Target, a transcriptional regulator from Actinomycetes (possibly a single domain of it): MATDGFDPVIHPPPVLRICAFLEPVREEDFVALRDLLGTSDSTLNHQLETLAAAHYIDQWRFKRMGRNTVRIALSASGRRAFRAHLAALERLVEATPEQRSRNA

Starting design, an 81-residue minibinder: SEEVDLENMTFDELIEYGEKLAKKMDEAGKELRRYLKYIRKRMKKARKKKGGKKTKEEEIEEILYQLRRVLEIFGLLFKVQ

A model of the two together, with the target as the first chain:
């Protein structure tokens, strides 16, 4: 049961928090996400490459007002994987209090 | 963090582990505070929006949903007890 929904691609804390900010929105600006994380373009791109390799994000590049704009969203599979991962974390947290009843 | 074998660590290893935990909590907390500032600005703009009242209400409800969801997720990620 330890493997039900747990996702090692998503679990590293920086990636986990990227997913947390993306999950409740349809899409987000790369710059806004970078600023929320307080990180650099290169660091954020590296973390997004991890998600892209797993097919967990979609990215769109276009020009707006002469500027390159990048928008990012969790893909359908990324949303499912993240929600399954959160459910797995919830079970782990709940099992810790329940484990007390076995050992007491 | 609670599954780490603390009993087999030296004092220096325990101190280093504690510093890593503190740093992770600080980083997540800073991100959440930036998010709260960001979402407050979005709510302020949504409340000033001039247009159909239904569109304004929908935008406000989206922002509330997003805030509640981020807080739920971060609450899960922080293991306090």
């Amino acid at each position: 049961m330890a493997t039900d929904g747990f996702d090692p691609v998503i679990h590293p804390p920086p990636v986990l928090r990227i997913c947390a900010f993306l999950e409740p929105v349809r899409e987000e600006d790369f710059v806004a996400l970078r600023d929320l994380l307080g990180t650099s373009d290169s660091t954020l791109n590296h973390q997004l490459e991890t998600l892209a390799a797993a097919h967990y994000i979609d990215q769109w590049r276009f020009k707006r007002m002469g500027r390159n704009t990048v928008r990012i969203a969790l893909s359908a599979s990324g949303r499912r994987a993240f929600r399954a991962h959160l459910a797995a974390l919830e079970r782990l947290v709940e099992a810790t209090p329940e484990q007390r009843s076995r050992n007491a | 963090s609670e599954e780490v074998d603390l009993e087999n660590m030296t004092f220096d290893e325990l101190i280093e582990y504690g510093e890593k935990l503190a740093k992770k909590m600080d980083e997540a907390g800073k991100e959440l505070r930036r998010y709260l500032k960001y979402i407050r600005k979005r709510m302020k703009k949504a409340r000033k929006k001039k247009g159909g009242k239904k569109t304004k209400e929908e935008e406000i409800e989206e922002i509330l949903y997003q805030l509640r969801r981020v807080l739920e997720i971060f609450g899960l990620l922080f293991k306090v007890q």

The target's site is mostly helical. L16, A20, F21, L36, L37, F82, L86, L89 and V93 provide nonpolar surface, as do loop residues P24 and V25. Its charged residues include R17, E23, E28 and R83. The binder meets this surface with helices 2 and 3.

All structures and binding changes here are computed, reflecting a model's assessment of each interface rather than any measurement. Each design is made from the parent, meaning the best design so far, and its edits carry forward only if it becomes the new parent. Edited positions always belong to the binder.

## Design 1

L77 rests against target L16. What does L to I at position 77 do?

Result: The edit is predicted to be harmless, and the parent stays. I77 also meets L16, suggesting that either nonpolar shape fits.

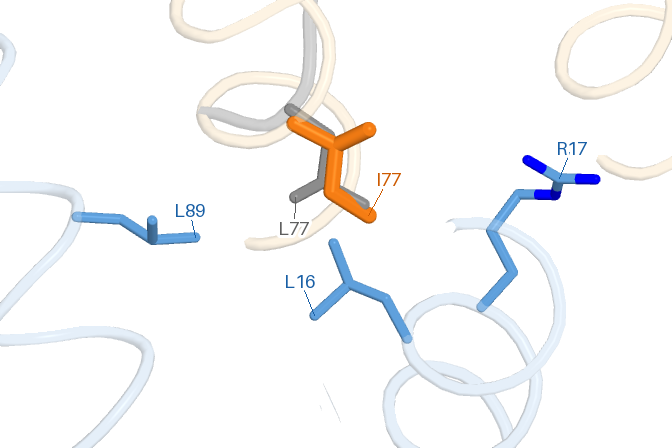
L to I at position 77 beside target L16, R17 and L89, with the old side chain gray, the new one orange and target residues blue. The close-ups each come from a single predicted structure, whose polar contacts are dashed; a bond that most other predictions lack is treated as absent in the text.

## Design 2

E31 forms a salt bridge with target R17 and touches F21 and L37. How does E to S at position 31 fare?

Result: Computed binding goes up, and this becomes the parent. S31 still touches F21 and hydrogen-bonds to the backbone of target L36. Binder A28 eases away from R17, and binder R34 loses its bond to the target's D35 backbone. A small hydroxyl-bearing residue may fit well enough to outweigh the lost salt bridge.

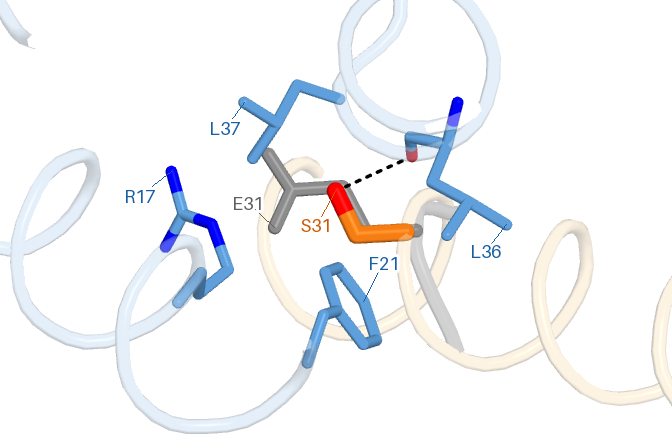
E to S at position 31, with target R17, F21, L36 and L37.

## Design 3

E59, on helix 3, has no lasting contact with the target. Does E to V at position 59 matter?

Result: Predicted affinity holds level, so E59 stays. Valine makes no regular contact either, which probably explains the tolerance.

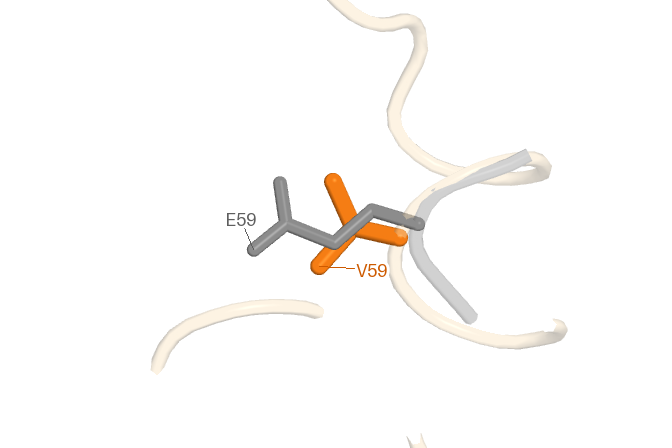
E to V at position 59, with no target residue near enough to draw.

## Design 4

Y38 hydrogen-bonds to target E28 and lies against L36, while loop residue K54 has no stable target partner. What follows from Y to P at position 38 and K to R at position 54?

Result: This is a far poorer predicted binder. P38 touches L36 but loses the E28 bond, and R54 remains unengaged. Binder Y35 leaves L36, although binder L76 reaches target V93. The missing hydroxyl and proline's strain on helix 2 are plausible causes, but neither edit is tested alone.

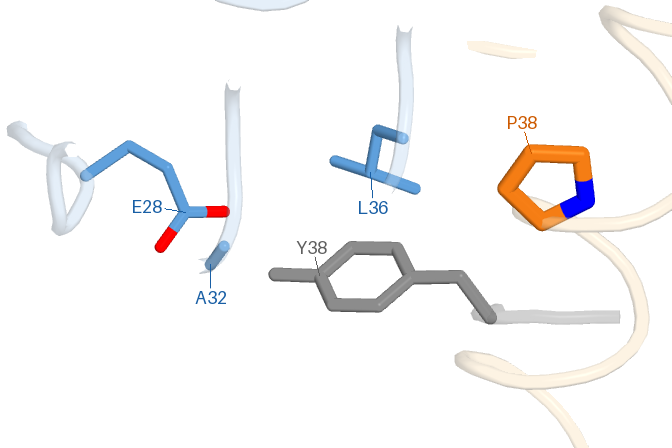
Y to P at position 38, with target E28, A32 and L36.

## Design 5

A28 grazes target R17, and K79 touches target V93. What about A to Y at position 28 with K to Y at position 79?

Result: Computed binding is about the same, and the parent stands. Y28 meets target P13 and R17, while Y79 keeps V93 and hydrogen-bonds to target Q99. Binder K24 also reaches P13, and binder S31 bonds to R17. Added contacts need not improve the prediction.

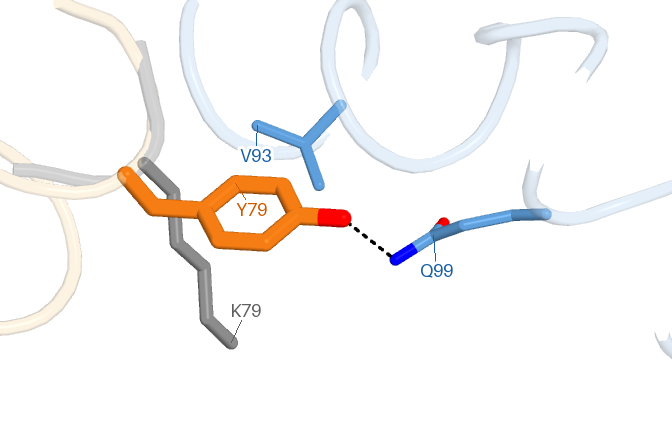
K to Y at position 79, with target V93 and Q99.

## Design 6

I63, on helix 3, makes no sustained target contact. What is the effect of I to V at position 63?

Result: Predicted affinity is essentially unchanged, and the edit is set aside. V63 also stays out of the interface.

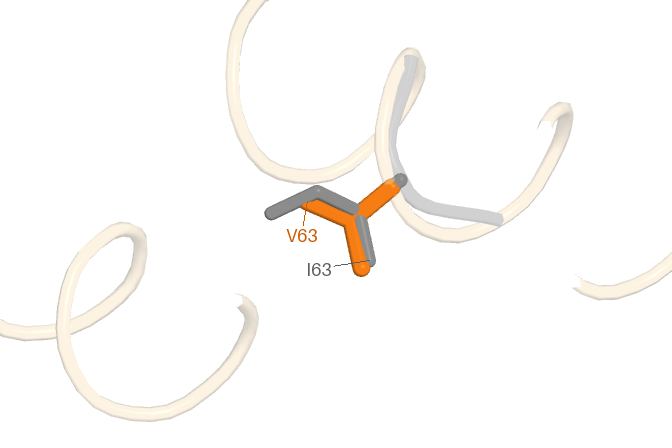
I to V at position 63, with no target residue in drawing range.

## Design 7

R69 forms a salt bridge with target E23, touches P24 and sits near the like-charged R83. V70 contacts target F21. How do R to Q at position 69 and V to M at position 70 fare?

Result: Computed binding goes down sharply. Q69 retains only P24, while M70 spreads across target A20, F21 and P24. Binder S31 and R34 lose their bonds to the target's L36 backbone, and binder Y65 leaves P24. The broken salt bridge, crowding by methionine or both could be responsible.

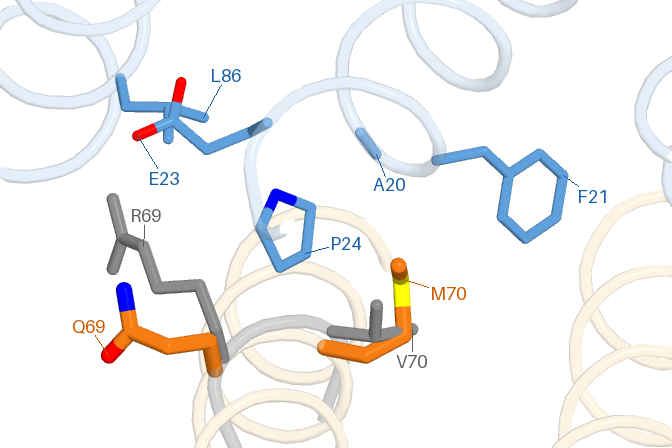
R to Q at position 69 and V to M at position 70, with target A20, F21, E23 and P24.

## Design 8

A28 only brushes target R17, while Y38 engages target E28 and L36. What comes of A to L at position 28 and Y to L at position 38?

Result: The pair is predicted to be very harmful. The binder cannot be placed reliably, so its new contacts are unknown. Leucine's inability to hydrogen-bond with E28 may contribute.

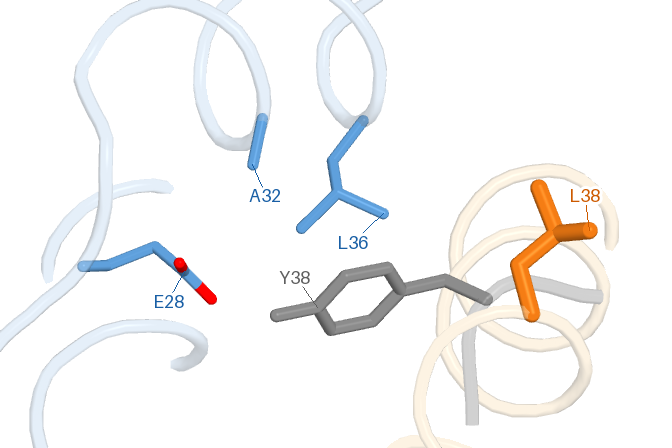
Y to L at position 38, overlaid on the parent's pose beside target E28, A32 and L36.

## Design 9

R69 pairs with target E23 and leans on P24. What does R to N at position 69 do by itself?

Result: Predicted affinity decreases. N69 keeps P24 and hydrogen-bonds to E23, while binder F74 and L76 lose touch with target A20 and E90, respectively. A short, neutral amide seems an incomplete substitute for arginine's salt bridge.

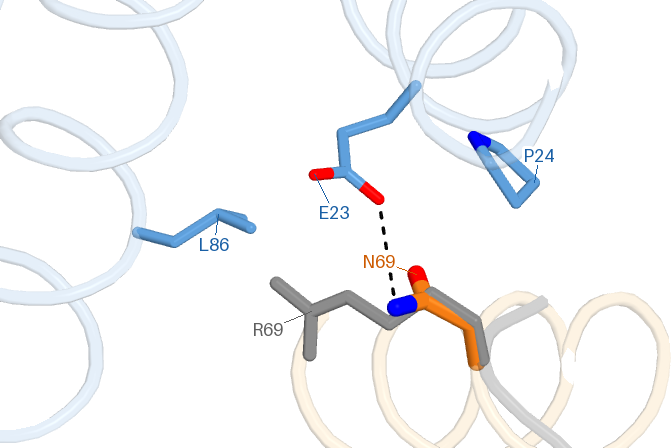
R to N at position 69, with target E23, P24 and L86.

## Design 10

S31 touches target F21 and bonds to the L36 backbone, and V80 rests on target L89. What happens with S to F at position 31 and V to K at position 80?

Result: Computed binding goes down steeply. F31 contacts target R17, L36 and L37 without the backbone bond, and K80 merely skims target L89 and V93. Binder Y38 shifts from L36 to F21, binder V70 leaves F21, and binder F74 leaves R17. Bulk at 31 may disturb the packing, and charge at 80 may suit its nonpolar neighbours poorly.

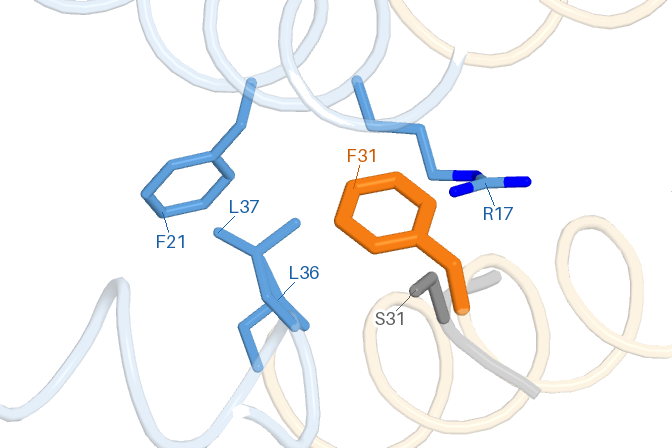
S to F at position 31, with target R17, F21, L36 and L37.

## Design 11

R69 engages target E23 and P24, and I73 sits against target A20, F82 and L86. How do R to K at position 69 and I to V at position 73 compare with the parent?

Result: They make a much poorer predicted binder. K69 touches P24 but forms no salt bridge despite its charge, while V73 keeps isoleucine's partners. Binder S31 loses target F21, binder R34 its backbone bond, and binder F74 target A20. Both replacements are shorter, so reach may matter at either position.

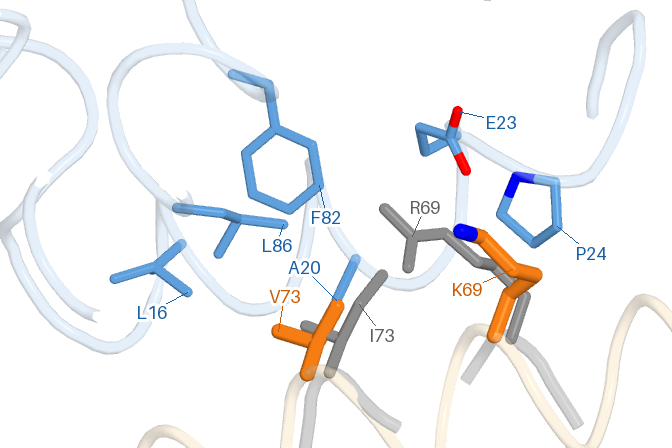
R to K at position 69 and I to V at position 73, with target A20, E23, P24, F82 and L86.

## Design 12

I73 meets target A20, F82 and L86, and L76 lies along target L86, L89 and E90. What about I to F at position 73 with L to R at position 76?

Result: Predicted affinity decreases greatly, and no dependable arrangement of the complex emerges. This largely nonpolar patch may not accommodate the ring, the charge or both.

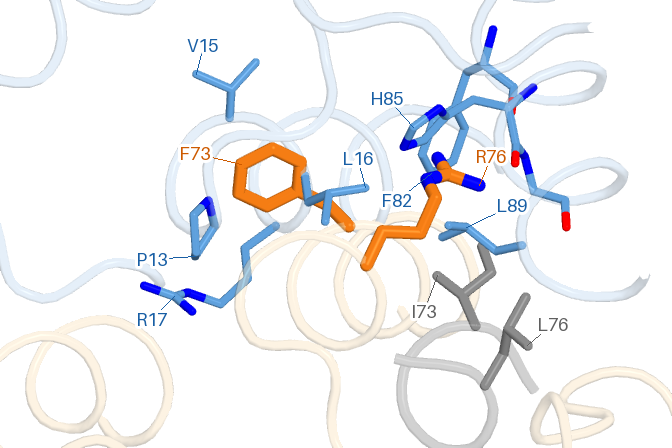
I to F at position 73 and L to R at position 76, overlaid on the parent's pose near target L16, F82, L86 and L89.

## Design 13

R34 touches target L36 and bonds to its backbone, while R69 pairs with target E23. What do R to Y at position 34 and R to E at position 69 bring?

Result: Together they are predicted to be strongly harmful. Y34 contacts target L36 and G38 without the hydrogen bond. E69 keeps target P24 but sets a negative charge beside E23. Repulsion and the lost bond could each contribute.

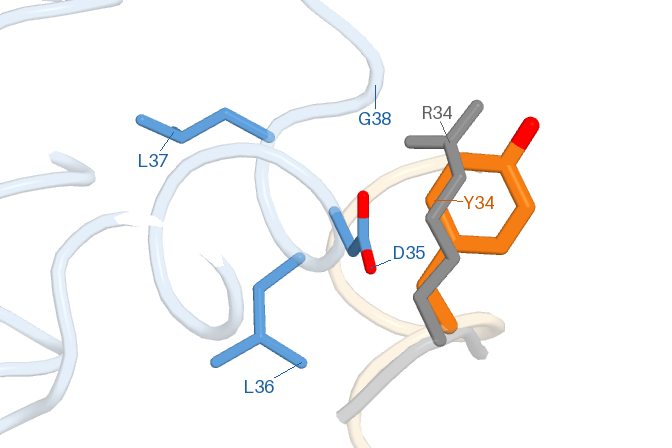
R to Y at position 34, with target D35, L36, L37 and G38.

## Design 14

Neither I63 nor F78, both on helix 3, contacts the target consistently. What follows from I to V at position 63 and F to L at position 78?

Result: Computed binding goes up greatly, and both edits enter the new parent. Neither new residue engages the target, so contacts do not explain the gain. V63 alone is neutral in design 6, which points to L78, by itself or with V63, perhaps acting through the binder's own packing.

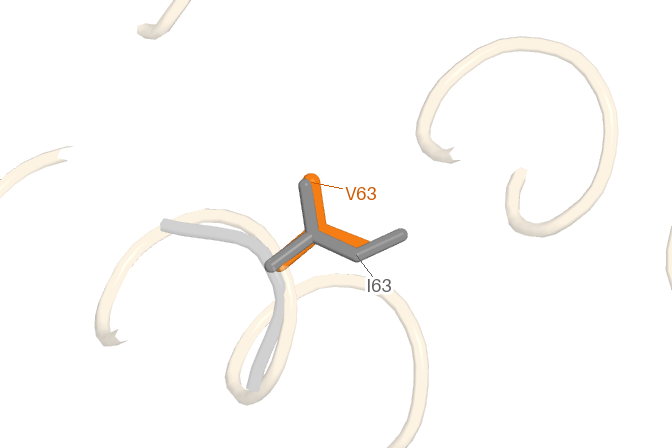
I to V at position 63, with no target residue close enough to show.

## Design 15

Y65 rests on target P24, and F74 on target R17 and F21. How do Y to F at position 65 and F to L at position 74 fare?

Result: The design is a far poorer predicted binder. F65 keeps P24, but L74 only grazes target R17, A20 and F21, and binder S31 loses F21. The missing ring at 74 is a plausible cause, though the edits are not separated.

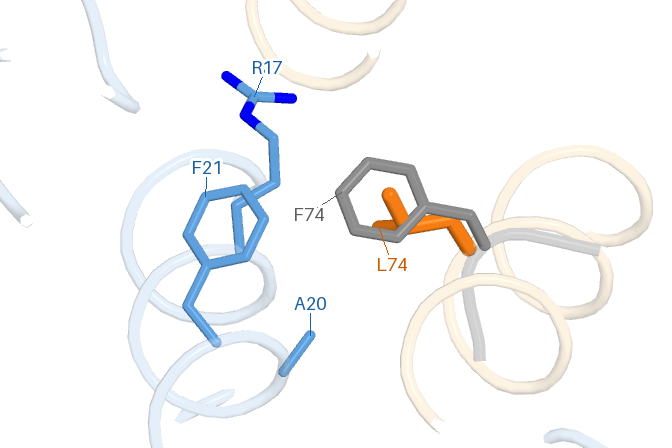
F to L at position 74, with target R17, A20 and F21.

## Design 16

R34 lies against target L36 and hydrogen-bonds to its backbone. What does R to K at position 34 do?

Result: Predicted affinity decreases sharply. K34 still touches L36 but loses the bond. Since the charge is unchanged, the reach and hydrogen-bonding geometry of arginine's guanidinium group probably matter.

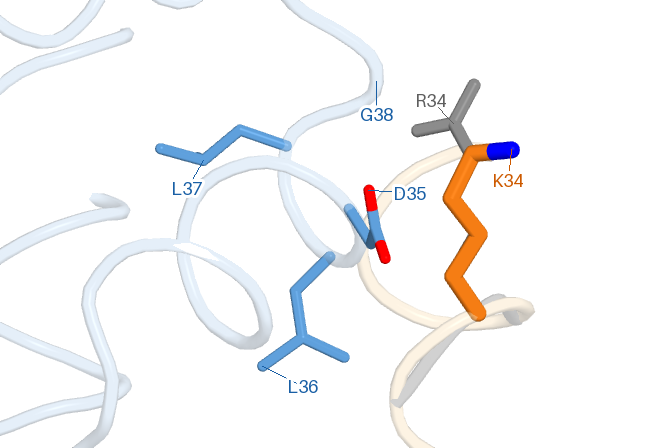
R to K at position 34, with target D35, L36, L37 and G38.

## What this target wants

The best overall is design 14, a far better predicted binder than the start, with a confidently modelled interface. It carries S31, V63 and L78: SEEVDLENMTFDELIEYGEKLAKKMDEAGKSLRRYLKYIRKRMKKARKKKGGKKTKEEEIEEVLYQLRRVLEIFGLLLKVQ

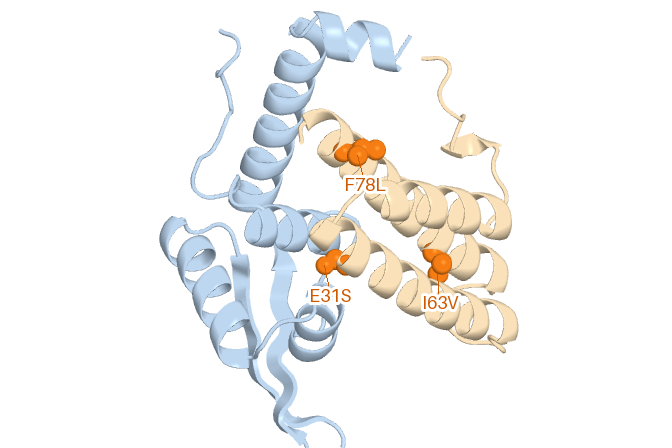
The final complex, with the target pale blue, the binder pale orange and side chains that differ from the start as orange spheres.

On binder helix 2, the predictions favor well-placed hydrogen bonds: a small serine at 31 and arginine at 34 for the target's L36 backbone, and probably tyrosine at 38 for target E28. On helix 3, they favor arginine at 69 opposite target E23. Leucine at 78, alongside V63, is also favored despite lying outside the interface.

The modelled nonpolar contact runs through binder Y35, V70 and F74 on target F21, binder Y65 on target P24, and binder I73, L76, L77 and V80 across target L16, A20, F82, L86 and L89. The predictions support keeping a ring at 74 and aliphatic side chains of the present size around it, though this evidence comes mostly from paired edits.

They argue most directly against lysine at 34 and asparagine at 69. Less certainly, they discourage other replacements at 69, bulk at 31, proline or leucine at 38, and charge at 76 or 80.